Designing a minibinder against a Nostocales S9 peptidase domain

The target is a peptidase S9 prolyl oligopeptidase catalytic domain-containing protein from Nostocales, and the sequence may cover just one domain of it.

Target sequence: MPSRKDFLSNPYLTEDLKIKPEQIIVFGRSVGGGSAIDLAARKPIAGLIIESTFTSAFRVVVPFPILPFDKFNNLEKIKKVKVPVLVMHGKLDDIVPFEHGEKLFAAVTTPKLYLWVEDANHNDFFEVAQEKYGQKLREFAELVSKN

The starting binder has 75 residues: MIFLAFTKDGAVVGLSSDNTFIVERLAKKLEAKSDNPDFKVKPDGNHLFVRFSKKSNSDAYDEMFDIVAELAKEL

In silico complex, binder last:
Amino acid sequence: MPSRKDFLSNPYLTEDLKIKPEQIIVFGRSVGGGSAIDLAARKPIAGLIIESTFTSAFRVVVPFPILPFDKFNNLEKIKKVKVPVLVMHGKLDDIVPFEHGEKLFAAVTTPKLYLWVEDANHNDFFEVAQEKYGQKLREFAELVSKN
Amino acid sequence: MIFLAFTKDGAVVGLSSDNTFIVERLAKKLEAKSDNPDFKVKPDGNHLFVRFSKKSNSDAYDEMFDIVAELAKEL
Repeated sequence: MPSRKDFLSNPYLTEDLKIKPEQIIVFGRSVGGGSAIDLAARKPIAGLIIESTFTSAFRVVVPFPILPFDKFNNLEKIKKVKVPVLVMHGKLDDIVPFEHGEKLFAAVTTPKLYLWVEDANHNDFFEVAQEKYGQKLREFAELVSKN
Repeated sequence: MIFLAFTKDGAVVGLSSDNTFIVERLAKKLEAKSDNPDFKVKPDGNHLFVRFSKKSNSDAYDEMFDIVAELAKEL
């Protein structure tokens, strides 16, 4: 039986709306970015958006890797993503330092876009980005539709 | 986690959350702000779906991205 958390298999989506994974852009923020990357690396979705996402859970709490194969290693997983990616991050983020966004962006091997917001921190990114947020999402949706 | 998908006749934005209180709260907030018959909110346990019917490209995209931003604040 599919998990009640399996968004891609929800009957409203698959049966009522008849939406396939290949039509879906997945968006994750912060910790949820890891789940979004994992899904994008394993399923044939249309595109991936991550906002304020870390390279590894251990690097946010512990500054060095403890295990050789970190299960939540987003940097390794994002290299396996085969669809367009948008990475968004505030340059003043003091929860997930900006370098995490840069590293994740650099690791993407597919068509990619970024939104770096000079004055944004972790929890005010949308408010500081203002119209740039929607403009970048629209630009990304257009990129996805061409691929 | 948020998702968005474009259909022939519009778009859908969704939220998947382990916290069903957030799903229900967002559903009520979004239902209260829309008298548009082409704008439908459907909570379903851990999931929230918001469906948009196509009116014009500009209006549909602006409203959809506002909803995405609103949902993102709850992540």

The site centres on an exposed target strand, I24 to F27, which pairs with the binder's first strand. On one side, target F7, Y12, L13 and L17 meet the binder's sheet. On the other, target F126, Y133, L137 and R138 meet its second helix.

All structures and binding effects here come from computation, not measurement. Each variant is built on, and compared with, the reference: the leading design at that moment.

Problem. If N46→I is made in a binder loop, is binding predicted to suffer?

Solution. No, it holds steady. Asparagine only grazes target R4, and isoleucine only grazes target K5, so the added hydrophobic surface apparently finds little to bury. The reference stays.

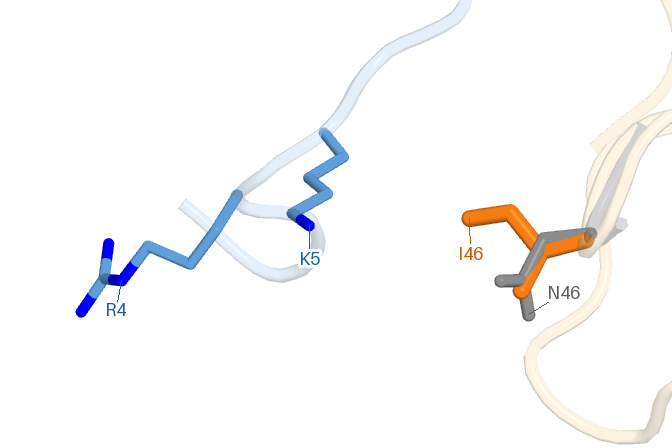
N46→I near target R4 and K5, with the old side chain gray, the new one orange and target residues blue. The close-ups each come from a single predicted structure, whose polar contacts are dashed; the discussion ignores those that don't recur across predictions.

Problem. Briefly, what does L4→I, in the binder's first strand, do to predicted binding?

Solution. It improves it, and this variant becomes the reference. Both residues make a backbone hydrogen bond with target I25, but isoleucine gives up leucine's side-chain contact there, so contacts do not explain the gain. Perhaps branching at the beta carbon, which suits strands, steadies the pairing.

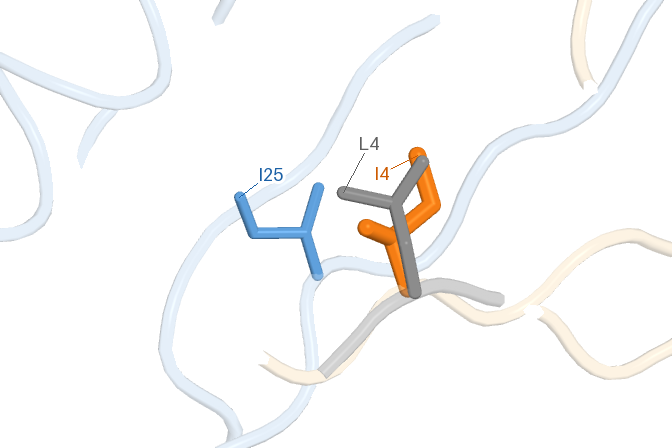
L4→I beside target I25.

Problem. Can S16→R, in the binder's second strand, out-bind the reference in the prediction?

Solution. No, it falls short and is dropped. Arginine lies against target F7 just as serine does, with no salt bridge to reward its charge. Binder M1 and F3 trade some hydrophobic contacts for others, leaving the cause unclear.

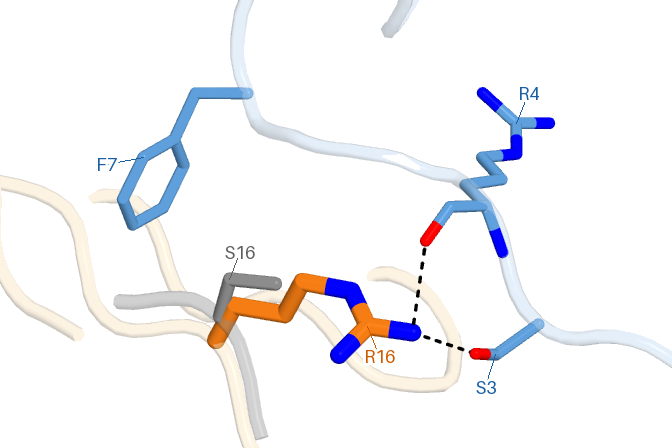
S16→R with target S3, R4 and F7.

Problem. Are F3→I, S16→R and A60→G together tolerated without loss of predicted affinity?

Solution. Yes, and it even improves, so all three enter the reference. In the first strand, F3 touches target F7, L8, I24, V26 and L39, whereas isoleucine fits against F7, L13 and I24. Position 16 still meets F7, and position 60, in the second helix, has no lasting target contact either way. Since S16→R alone does worse, the benefit presumably involves the other mutations, but neither is isolated.

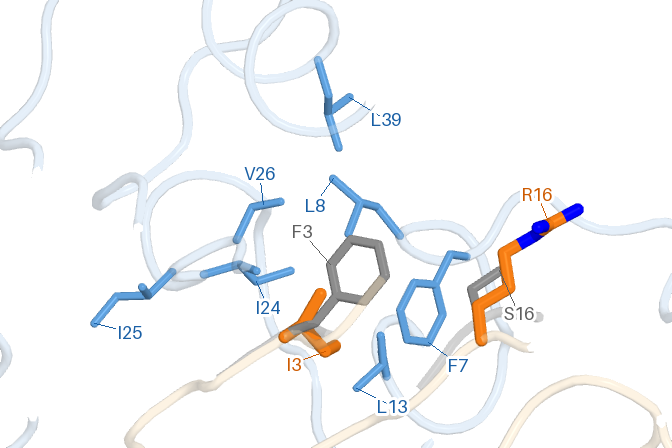
F3→I and S16→R among target F7, L8, L13, I24, V26 and L39.

Problem. If A69→G is made in the binder's second helix, does modelled binding suffer?

Solution. No, it actually improves, and the mutation is kept. Alanine presses against target F126 and Y133, while glycine only brushes them. Further along, binder S58 gains contact with target R138 and a hydrogen bond to E142. Glycine usually destabilizes a helix, but removing the methyl group may let this one settle more comfortably beside the rings.

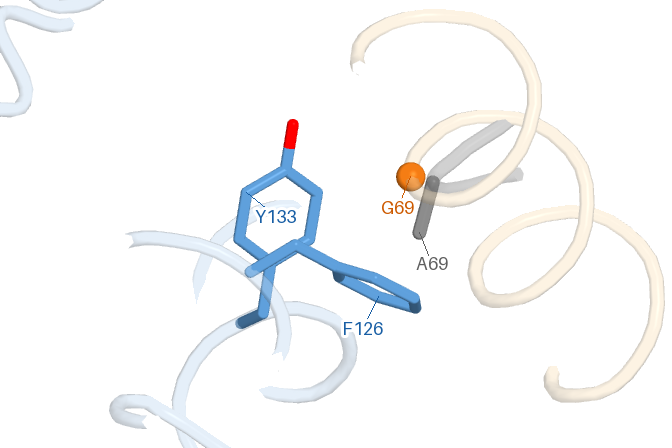
A69→G facing target F126 and Y133.

Problem. How does E70→V, in the same helix, affect computed binding?

Solution. It has essentially no effect, and the reference stands. Glutamate and valine both rest on target F126, suggesting that this contact needs no charge. Binder S58 loses its new contacts, so they are probably dispensable.

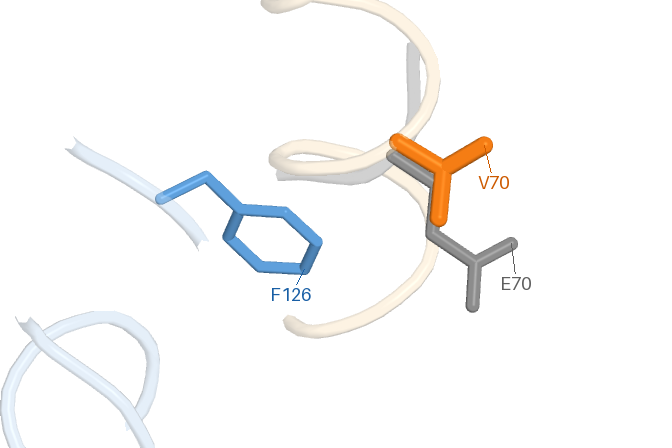
E70→V against target F126.

Problem. Is a variant with I2→L, K42→A and L75→Q expected to out-bind the reference?

Solution. No, it ties and is set aside. Leucine 2 preserves the first strand's backbone hydrogen bond and side-chain contact with target F27. Alanine 42, in the third strand, still reaches target Y12. Glutamine at the binder's tail keeps both the contact and the backbone hydrogen bond with target R29. The tie fits these retained interactions, though individual effects could cancel.

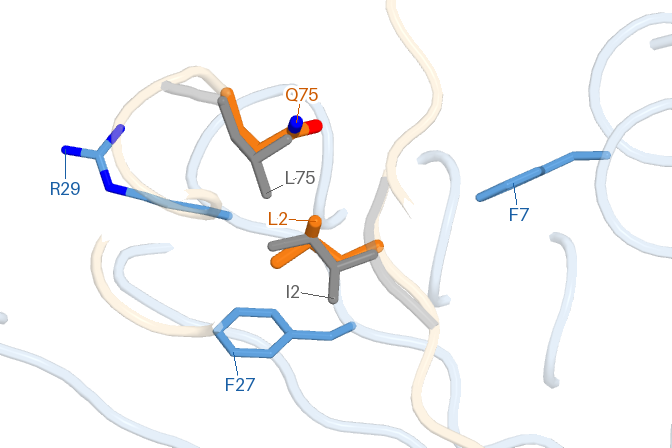
I2→L and L75→Q with target F7, F27 and R29.

Problem. Is I4→T tolerated in the binder's first strand without loss of predicted affinity?

Solution. No, the predicted loss is large, and isoleucine stays. The backbone hydrogen bond with target I25 survives, so pairing does not account for it. Threonine is also beta-branched, but polar. Taken with leucine's result, this suggests that the position wants hydrophobic character first and branching second.

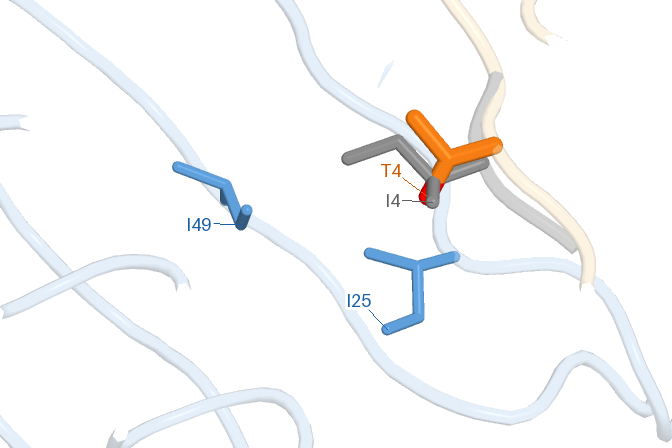
I4→T near target I25 and I49.

Problem. If A72→S is made late in the binder's second helix, is binding expected to suffer?

Solution. No, it stays about level, and the reference is unchanged. Serine keeps alanine's contact with target F27 and adds a hydrogen bond to Y133. That bond may merely repay the cost of taking a hydroxyl out of water.

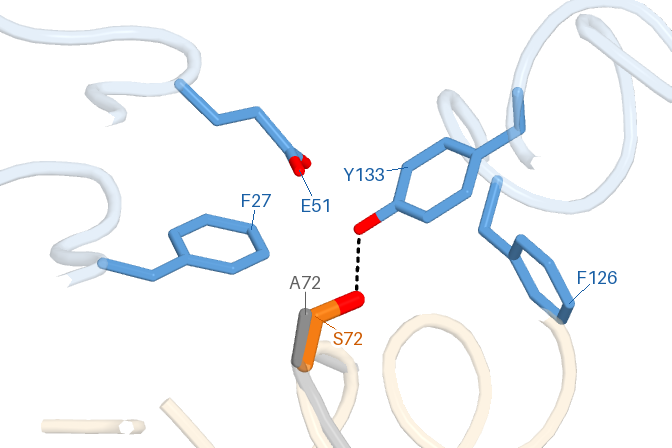
A72→S among target F27, E51, F126 and Y133.

Problem. In short, what does F6→L, in the binder's first strand, mean for modelled binding?

Solution. It impairs it, so phenylalanine remains. The ring lies against target A141, whereas leucine only skims A141 and Q23, and neighbouring binder A5 loses target I24. The smaller side chain seems unable to span the gap.

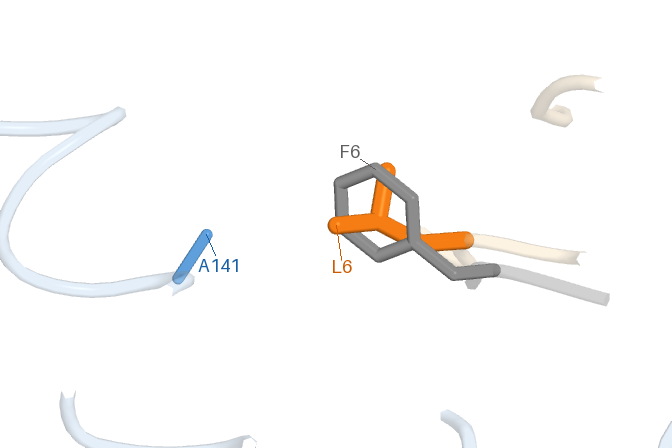
F6→L opposite target A141.

Problem. Can G45→Y, in a binder loop, beat the reference in predicted binding?

Solution. No, the two are about equal, and glycine is retained. Glycine makes no consistent contact, and tyrosine only glances off target M1 and R4. A large ring seems to offer little without a pocket to receive it.

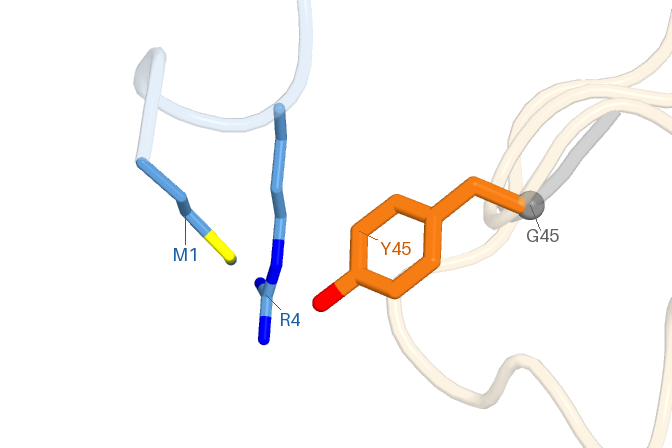
G45→Y near target M1 and R4.

Problem. Does the binder's second strand tolerate V12→K without loss of computed affinity?

Solution. No, computed affinity drops sharply, and the variant is discarded. Valine sits against target L17; lysine loses that contact and scarcely reaches I19. Binder M1 and I3 also part from target F7, and binder A5 from I24. A charge probably suits this hydrophobic patch poorly enough to disturb the neighbouring strand.

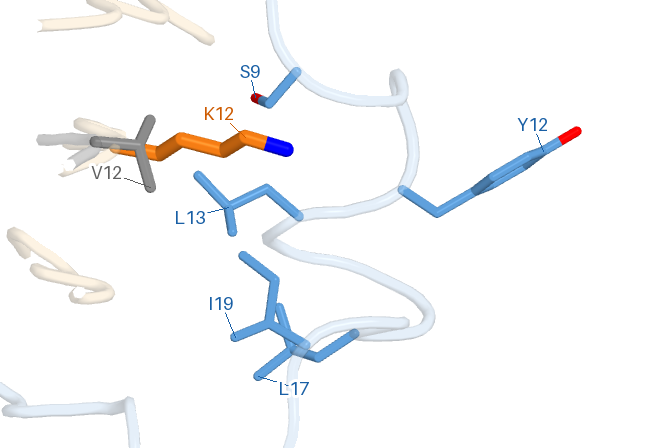
V12→K with target Y12, L13, L17 and I19.

Problem. If V12→W is made instead, does predicted binding suffer?

Solution. Yes, though less severely, and valine stays. Tryptophan touches target Y12 and I19 as well as L17, but binder R51 loses L17 and binder A5 loses target I24. Its bulk may displace its neighbours. Both substitutions point toward a compact hydrophobic side chain here.

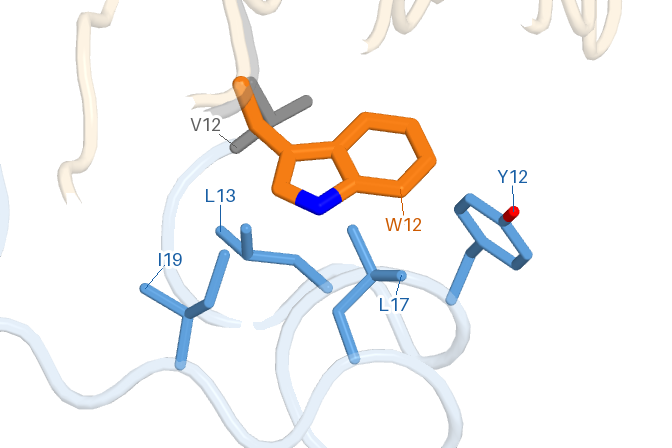
V12→W among target Y12, L13, L17 and I19.

Problem. Briefly, what does H47→D, in the binder's fourth strand, do to expected binding?

Solution. Very little, and the reference holds. Aspartate fits less closely against target N10 than histidine does, yet keeps the hydrogen bond to it and the contact with F7. Either polar group apparently serves.

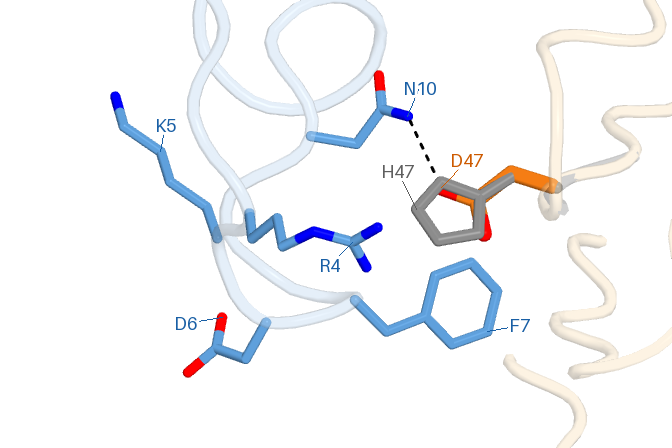
H47→D with target R4, K5, F7 and N10.

Problem. Can the combination I2→T, R16→L and A72→R out-bind the reference in the model?

Solution. No, it falls short and is not adopted. Threonine 2 loses both the backbone pairing and the side-chain contact with target F27, only brushing G32. Leucine 16 touches target R4 as well as F7. Arginine 72 keeps F27, reaches F126, hydrogen-bonds to Y133 and forms a salt bridge with target E51, but also approaches the like charge of R29. The binder shifts, with its I4 now pairing with F27 and its M1 leaving target F7, V26 and L39. The slipped strand is a plausible cause, though no single mutation can be blamed.

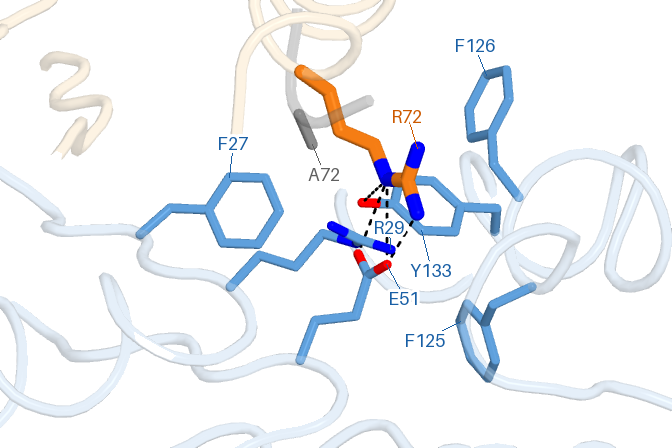
A72→R among target F27, R29, E51, F126 and Y133.

Problem. Is R16→D, a charge reversal in the binder's second strand, tolerated without loss of predicted affinity?

Solution. Yes, with predicted affinity about unchanged, so arginine stays. Aspartate keeps the contact with target F7, and both it and binder D18 gain salt bridges to target R4. Water may compete too well for these charges for them to bring a net benefit.

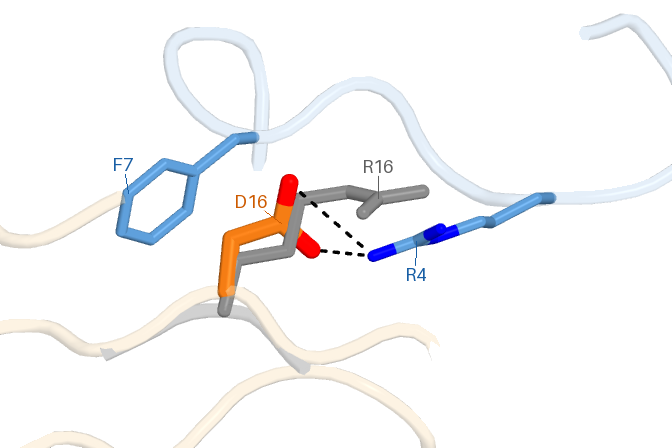
R16→D with target R4 and F7.

The best design overall carries F3→I, L4→I, S16→R, A60→G and A69→G. Its interface is modelled with confidence, and it is predicted to bind far better than the starting binder.

Final sequence: MIIIAFTKDGAVVGLRSDNTFIVERLAKKLEAKSDNPDFKVKPDGNHLFVRFSKKSNSDGYDEMFDIVGELAKEL

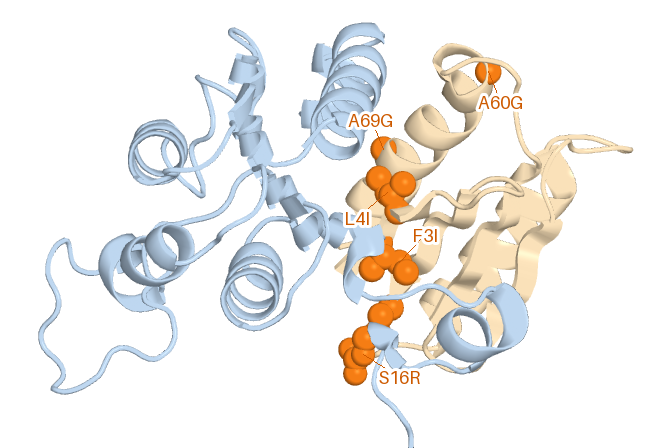
The whole final complex, with the target pale blue, the binder pale orange and side chains that differ from the start as orange spheres.

What does this target want? The predictions favor a hydrophobic first strand whose positions 2 and 4 pair through the backbone with target F27 and I25. They favor isoleucine at binder position 4, an aromatic ring at 6 against target A141, and compact valine at 12 against target L17. Binder M1, I3 and F49 cover the patch around target F7, although isoleucine at 3 is supported only in combination. A polar side chain at binder position 47 maintains the hydrogen bond to target N10.

On the helix, the predictions favor glycine over alanine at 69, opposite target F126 and Y133. Binder F65 rests on target L137 and R138, while binder D62 and K73 form salt bridges with target R138 and E127, though these three positions are never varied.

The predictions disfavor a polar residue at binder position 4, a smaller one at 6, charge or bulk at 12, and combinations that shift the strand pairing. Extra hydrophobic surface at loop positions 45 and 46, or added polar bonds at 16 and 72, brings no predicted gain.